Scientist: The target is the bacterial hydrogenase maturation factor HypA: MHELPVTQGILSVAIEAAEQAGGRRIVAIDLVIGTLSSIVDDSVQFYFDILSRGTLADGAVLRFRREPAILVCWDCDYRTQVVAPLPALCSACGSTRLILRDGQEFFVEAIEIEEPPPEESNNESSSRQGNSGEQ

The starting design is a 70-residue minibinder: QKRILRLRISLQQLADSNMFRIKSVSGNPYVVPQSVLKSLLRNSPIKDEKEGEAEFPFTDETIKKALAEQ

Predicted complex (target, then binder):
Amino acid sequence: MHELPVTQGILSVAIEAAEQAGGRRIVAIDLVIGTLSSIVDDSVQFYFDILSRGTLADGAVLRFRREPAILVCWDCDYRTQVVAPLPALCSACGSTRLILRDGQEFFVEAIEIEEPPPEESNNESSSRQGNSGEQ
Amino acid sequence: QKRILRLRISLQQLADSNMFRIKSVSGNPYVVPQSVLKSLLRNSPIKDEKEGEAEFPFTDETIKKALAEQ
């Protein structure tokens, strides 16, 4: 799988979402990559560093998380999380009729954006502190 | 002043195009091109329910309408 188009997709999603939310900049992008995906974290990072320059995402931190696939036995409905290399047999019943779910997806889970702070008065403190002894 | 936006947007690369796999709020999957995704983001106002977290509420109706306009 070629990481350049994937990284362009990440940026398009992140920038549009941040603009719609009124963010000043993107601080972080949380990415989930299935453990069976051919996407390589370092390649995404490489293209991101180049493509993000001058955009809302400039300087943002990429946070990578790998997510395991779920193996489902067709015969006994046993379910387990797996990583490569995949088992050939169901550990519960010995069936070879196994279905792989998830584990090949790559998705943008969340972004963290920076907004202007809300302006509020700090006059709500009820404590009076007149005991400072200045000379 | 920091806010987390939950997006739930998977990338689906097909041939020579960037396609995005998204899930509606009902959990139904769709595959959409970039132009449709941009329209969805603009037309699905963010709902801010919790402590600096928000998400785009992509409904099945909104997704299907945006796809039909392609």

Where do they meet?

Colleague: The binder pairs backbone to backbone with the target's F106 to E115 stretch and covers the neighbouring helix, P5 to A21. All structures and outcomes here are computed predictions, untested by experiment.

Scientist: Each candidate is compared with the template, the best design so far. The binder's strand residue L5 packs on the target's A21, I111 and I113. How is L5R predicted to fare?

Colleague: Better, so it becomes the template. The strand slides by two residues: R5 pairs with target I113 and forms a salt bridge with E115, while binder L7 inherits the leucine's contacts. The shift probably gives both the charge and the hydrophobic side chain suitable partners.

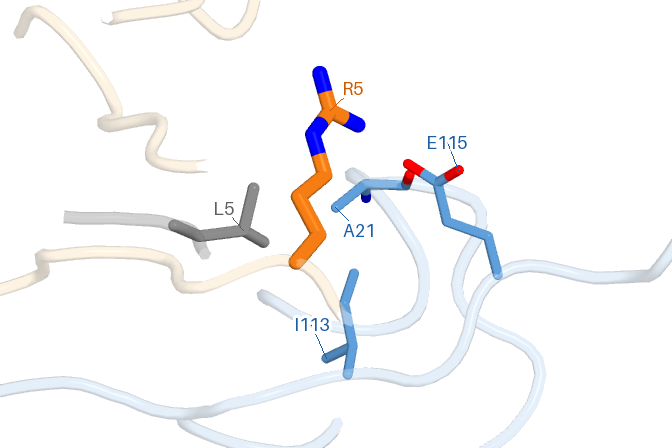
L5R near target A21, I113 and E115, with the old binder laid onto the new pose, the old side chain gray, the new orange and target residues blue. These views use one predicted model apiece and draw its polar contacts as dashes; only those that persist from model to model count as bonds in the text.

Scientist: So binder L7 now sits against target A21, I111 and I113. Does L7I retain less predicted affinity?

Colleague: No, about the same, and the template stays. Isoleucine loses A21 but keeps both target isoleucines and the backbone bond to I111, which apparently suffices.

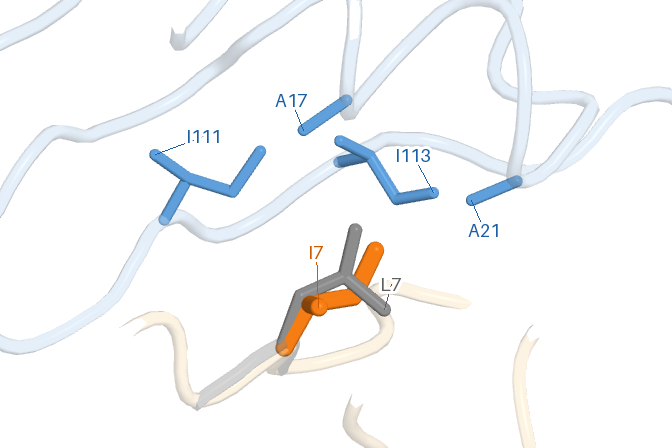
L7I beside target A17, A21, I111 and I113.

Scientist: On the binder's helix, K38 hydrogen-bonds to target S12 and packs on E16. What's K38R likely to do to binding?

Colleague: Likely diminish it, so lysine stays. Arginine keeps S12 but loses E16, and binder R42 leaves target Q20. The broader tip may fit less well between the helices.

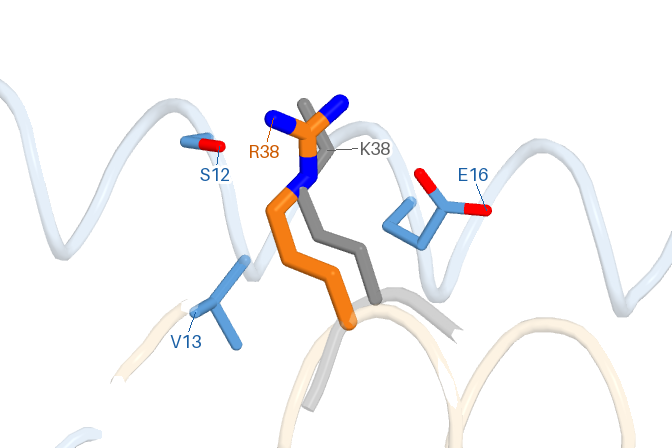
K38R beside target S12, V13 and E16.

Scientist: The binder's loop residue F56 rests on target A17 and Q20. Would you tag F56Y better, worse or a tie?

Colleague: A predicted tie, so it isn't kept. Tyrosine hydrogen-bonds to the target backbone at A17 and A21 but gives up Q20, perhaps an even trade.

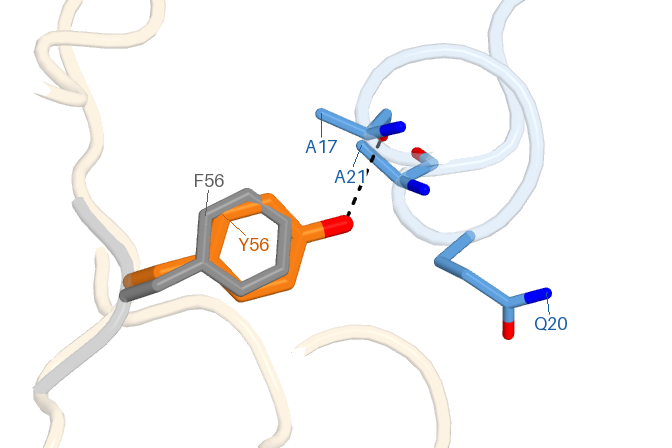
F56Y beside target A17, Q20 and A21.

Scientist: The binder's helical R42 packs on target E16 and Q20, with a salt bridge to E16. Predict the consequence of R42Y.

Colleague: Probably weaker engagement, so arginine remains. Tyrosine touches only Q20, and a neutral ring presumably cannot replace the charge pairing.

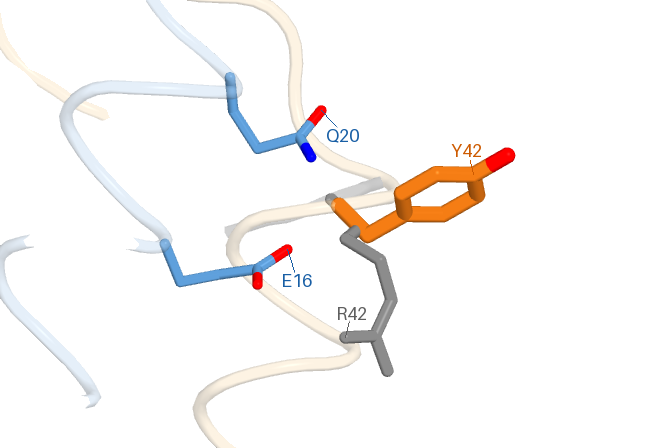
R42Y beside target E16 and Q20.

Scientist: L14, in a binder loop, has no lasting target contact. How would you evaluate L14F?

Colleague: It has no discernible effect on predicted affinity, and the template stands. Phenylalanine finds no partner either, so the extra bulk seems to go unused.

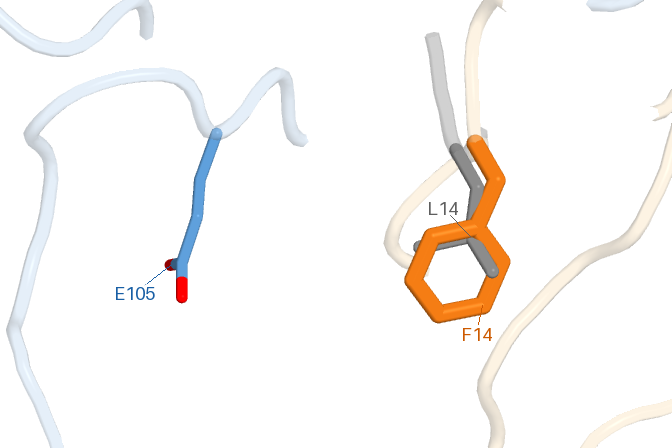
L14F with target E105.

Scientist: Binder L7 still touches target A21, I111 and I113, while N43, on the binder's helix, makes no regular contact. How does L7I+N43R compare?

Colleague: It is predicted to fare better, and both replacements enter the template. I7 holds target I111 and I113, and binder I9 moves from target V108 to I111. Since L7I alone ties, N43R or the combination seems responsible, but R43 has no steady partner and the contacts don't explain the gain.

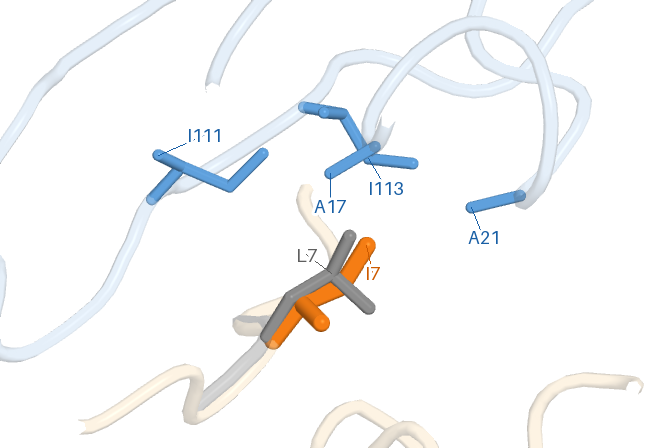
L7I beside target A17, A21, I111 and I113.

Scientist: Along the binder's strands, I7 packs on target I111 and I113, and L11 on V108. Does I7T+L11V retain less affinity?

Colleague: Yes, far less in the prediction, so both are dropped. Each keeps its backbone bond but loses its side-chain packing. Smaller residues, one of them polar, probably leave the hydrophobic surface uncovered, though I can't divide the blame.

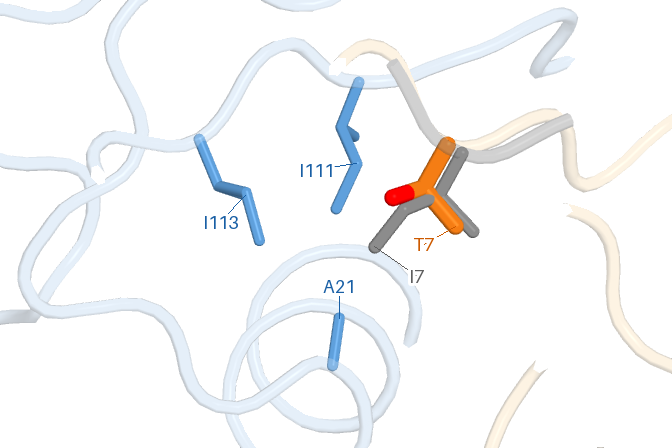
I7T beside target A21, I111 and I113.

Scientist: The binder's helical L41 lies against target E16 and A17. What's L41I likely to do?

Colleague: Likely diminish binding greatly, so leucine stays. I41 has no stable target contact, the pose shifts, and binder S10 loses its backbone bonds to target V108 and E109. Isoleucine branches nearer the backbone, which may suit both the helix and this tight spot poorly.

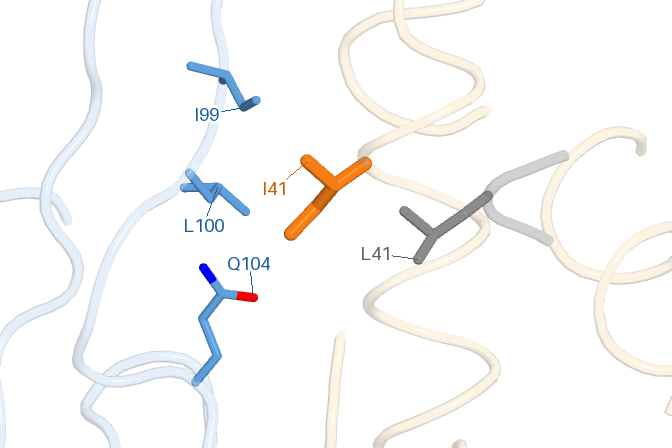
L41I with target I99, L100 and Q104, the old binder laid onto the new pose.

Scientist: The binder's loop residue A15 has no consistent partner on the target. Is A15P better, worse or a tie?

Colleague: A predicted tie, leaving the template unchanged. Proline stays clear too. Nearby, binder Q13 and D16 lose packing on target V6 and H2, apparently at little cost.

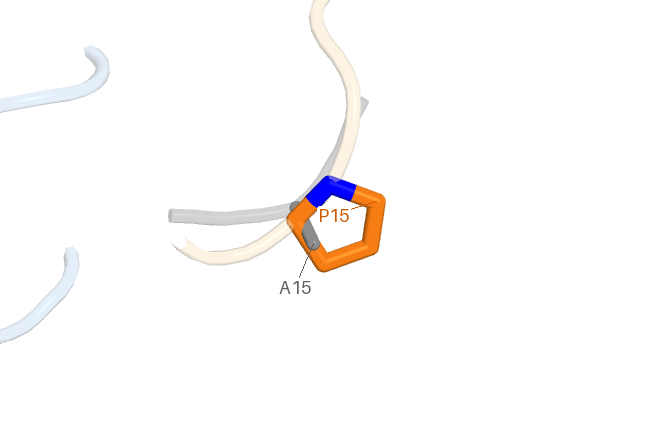
A15P, with no target residue close enough to draw.

Scientist: The binder's strand residue Q12 packs on target F107, and its loop residue S44 touches nothing steadily. What do you predict for Q12P+S44A?

Colleague: Probably much weaker engagement, so neither is kept. P12 still meets F107 and A44 grazes target Q20, but binder I7 and R42 lose packing on target I111 and Q20. Proline may distort the strand, though its effect isn't isolated.

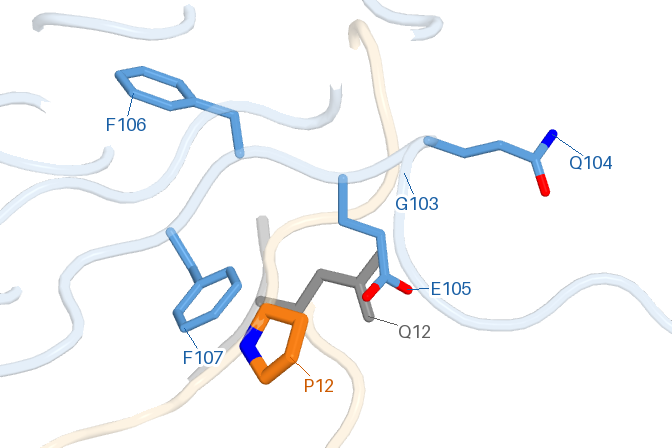
Q12P beside target G103, Q104, E105, F106 and F107.

Scientist: In the binder's strands, I4 packs on target E112 and E114, while Q13 touches V6 and pairs with F106. Evaluate I4R+Q13G.

Colleague: Predicted affinity decreases, and the template stands. R4 packs on target V27 and E112, glycine keeps only the backbone bond, and binder R6 loses its salt bridge to E112. That loss or a looser strand could contribute, but this pair can't separate them.

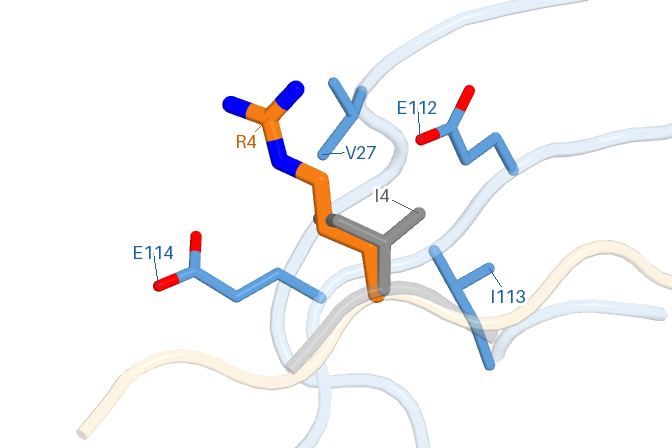
I4R beside target V27, E112, I113 and E114.

Scientist: I22, in the binder's third strand, has no persistent target contact. How should I22V fare?

Colleague: About equally in the prediction, so it isn't adopted. Valine also stays off the target, and losing a methyl group there seems tolerable.

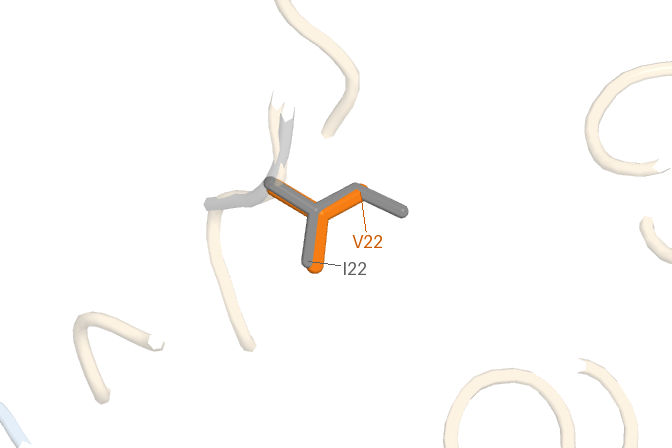
I22V, with no target residue near enough to show.

Scientist: The binder's strand residue R6 forms salt bridges with target D30 and E112 and packs on A110 and E112, though target R63 is close. Does R6E retain less affinity?

Colleague: Yes, it is predicted to retain far less, so arginine stays. Glutamate keeps the packing but loses the salt bridges and puts negative charge beside D30. The patch appears to favor a positive partner despite R63.

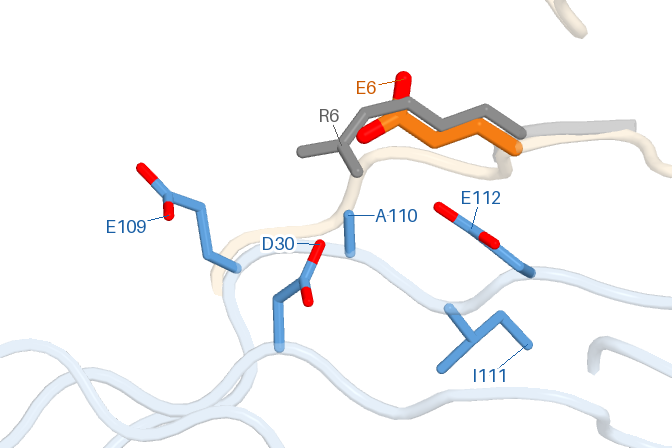
R6E beside target D30, E109, A110, I111 and E112.

Scientist: I9, in a binder loop, packs on target I111 and bonds to the E109 backbone. What's I9L likely to do?

Colleague: Likely enhance binding, and it joins the template. Leucine keeps both contacts and adds target A17, although binder L11 loses its packing on V108. Branching farther out probably lets it span the gap between the target's strand and helix.

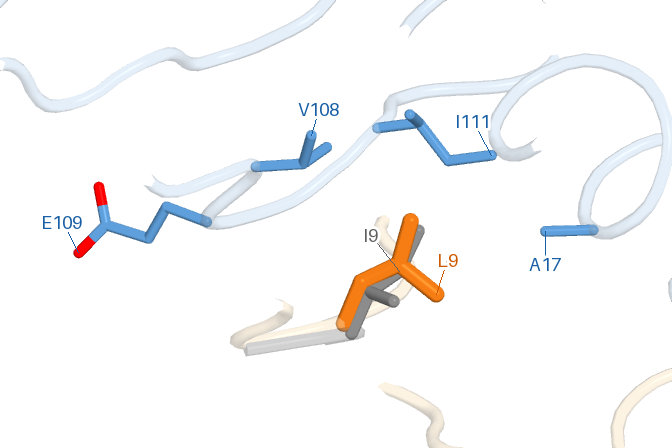
I9L beside target A17, V108, E109 and I111.

Scientist: Binder I4 still rests on target E112 and E114. How would you tag I4R alone?

Colleague: Far worse, by prediction, so isoleucine remains. R4 packs on target V27 and gains a salt bridge to E112, but sits near target R63, and binder R6 again loses its own bridge to E112. The arginines may compete for one glutamate, so the added charge brings repulsion without an extra partner.

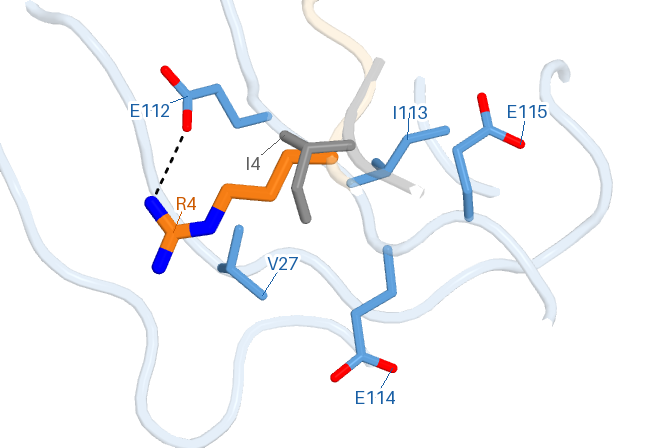
I4R beside target V27, E112, I113, E114 and E115.

Scientist: The binder's strand residue S10 makes backbone bonds to target V108 and E109, and its loop residue I46 packs on A21. Predict the consequence of S10G+I46V.

Colleague: Probably no change in engagement, so the template stands. Glycine keeps the backbone bonds and valine still reaches A21, which may explain the tolerance.

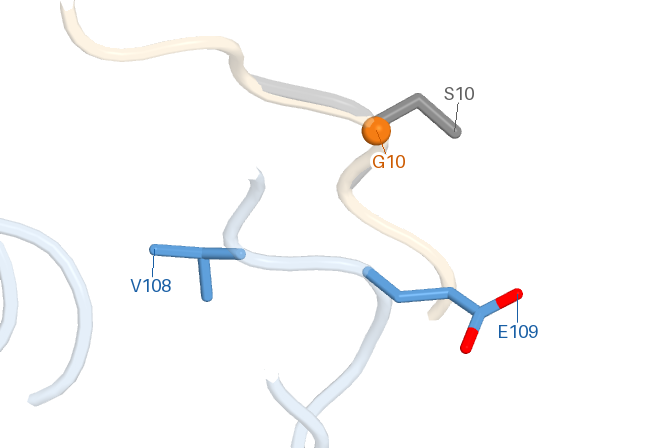
S10G beside target V108 and E109.

Scientist: Which design is best overall?

Colleague: The one carrying L5R+L7I+I9L+N43R, predicted to be far better than the start, with a confidently modelled interface: QKRIRRIRLSLQQLADSNMFRIKSVSGNPYVVPQSVLKSLLRRSPIKDEKEGEAEFPFTDETIKKALAEQ

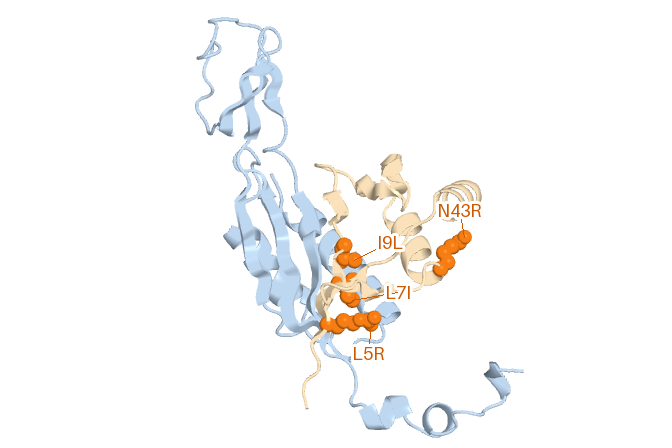
The final complex, target pale blue and binder pale orange, with side chains that differ from the start as orange spheres.

Scientist: What does this target want from a binder?

Colleague: The predictions favor a strand paired along the target's F106 to E115, with side chains matched to what lies beneath. Binder position 7 suits isoleucine or leucine against target I111 and I113, and position 9 suits leucine reaching A17. Arginines fit at binder position 5, facing target E115, and at 6, facing D30 and E112, while 4 does better as isoleucine.

Against the target's helix, they favor binder K38 at S12 and E16, L41 at E16 and A17, and R42 for its salt bridge to E16, with either phenylalanine or tyrosine at 56. R43 comes along without a clear structural explanation.

They disfavor reversing the charge at binder position 6, crowding it with arginine at 4, or removing the charge at 42. Shrinking 7 and 11 together, or putting proline at 12 alongside S44A, also fares badly. Even conservative replacements need care here: exchanging leucine and isoleucine is predicted to help at 9, tie at 7 and hurt greatly at 41.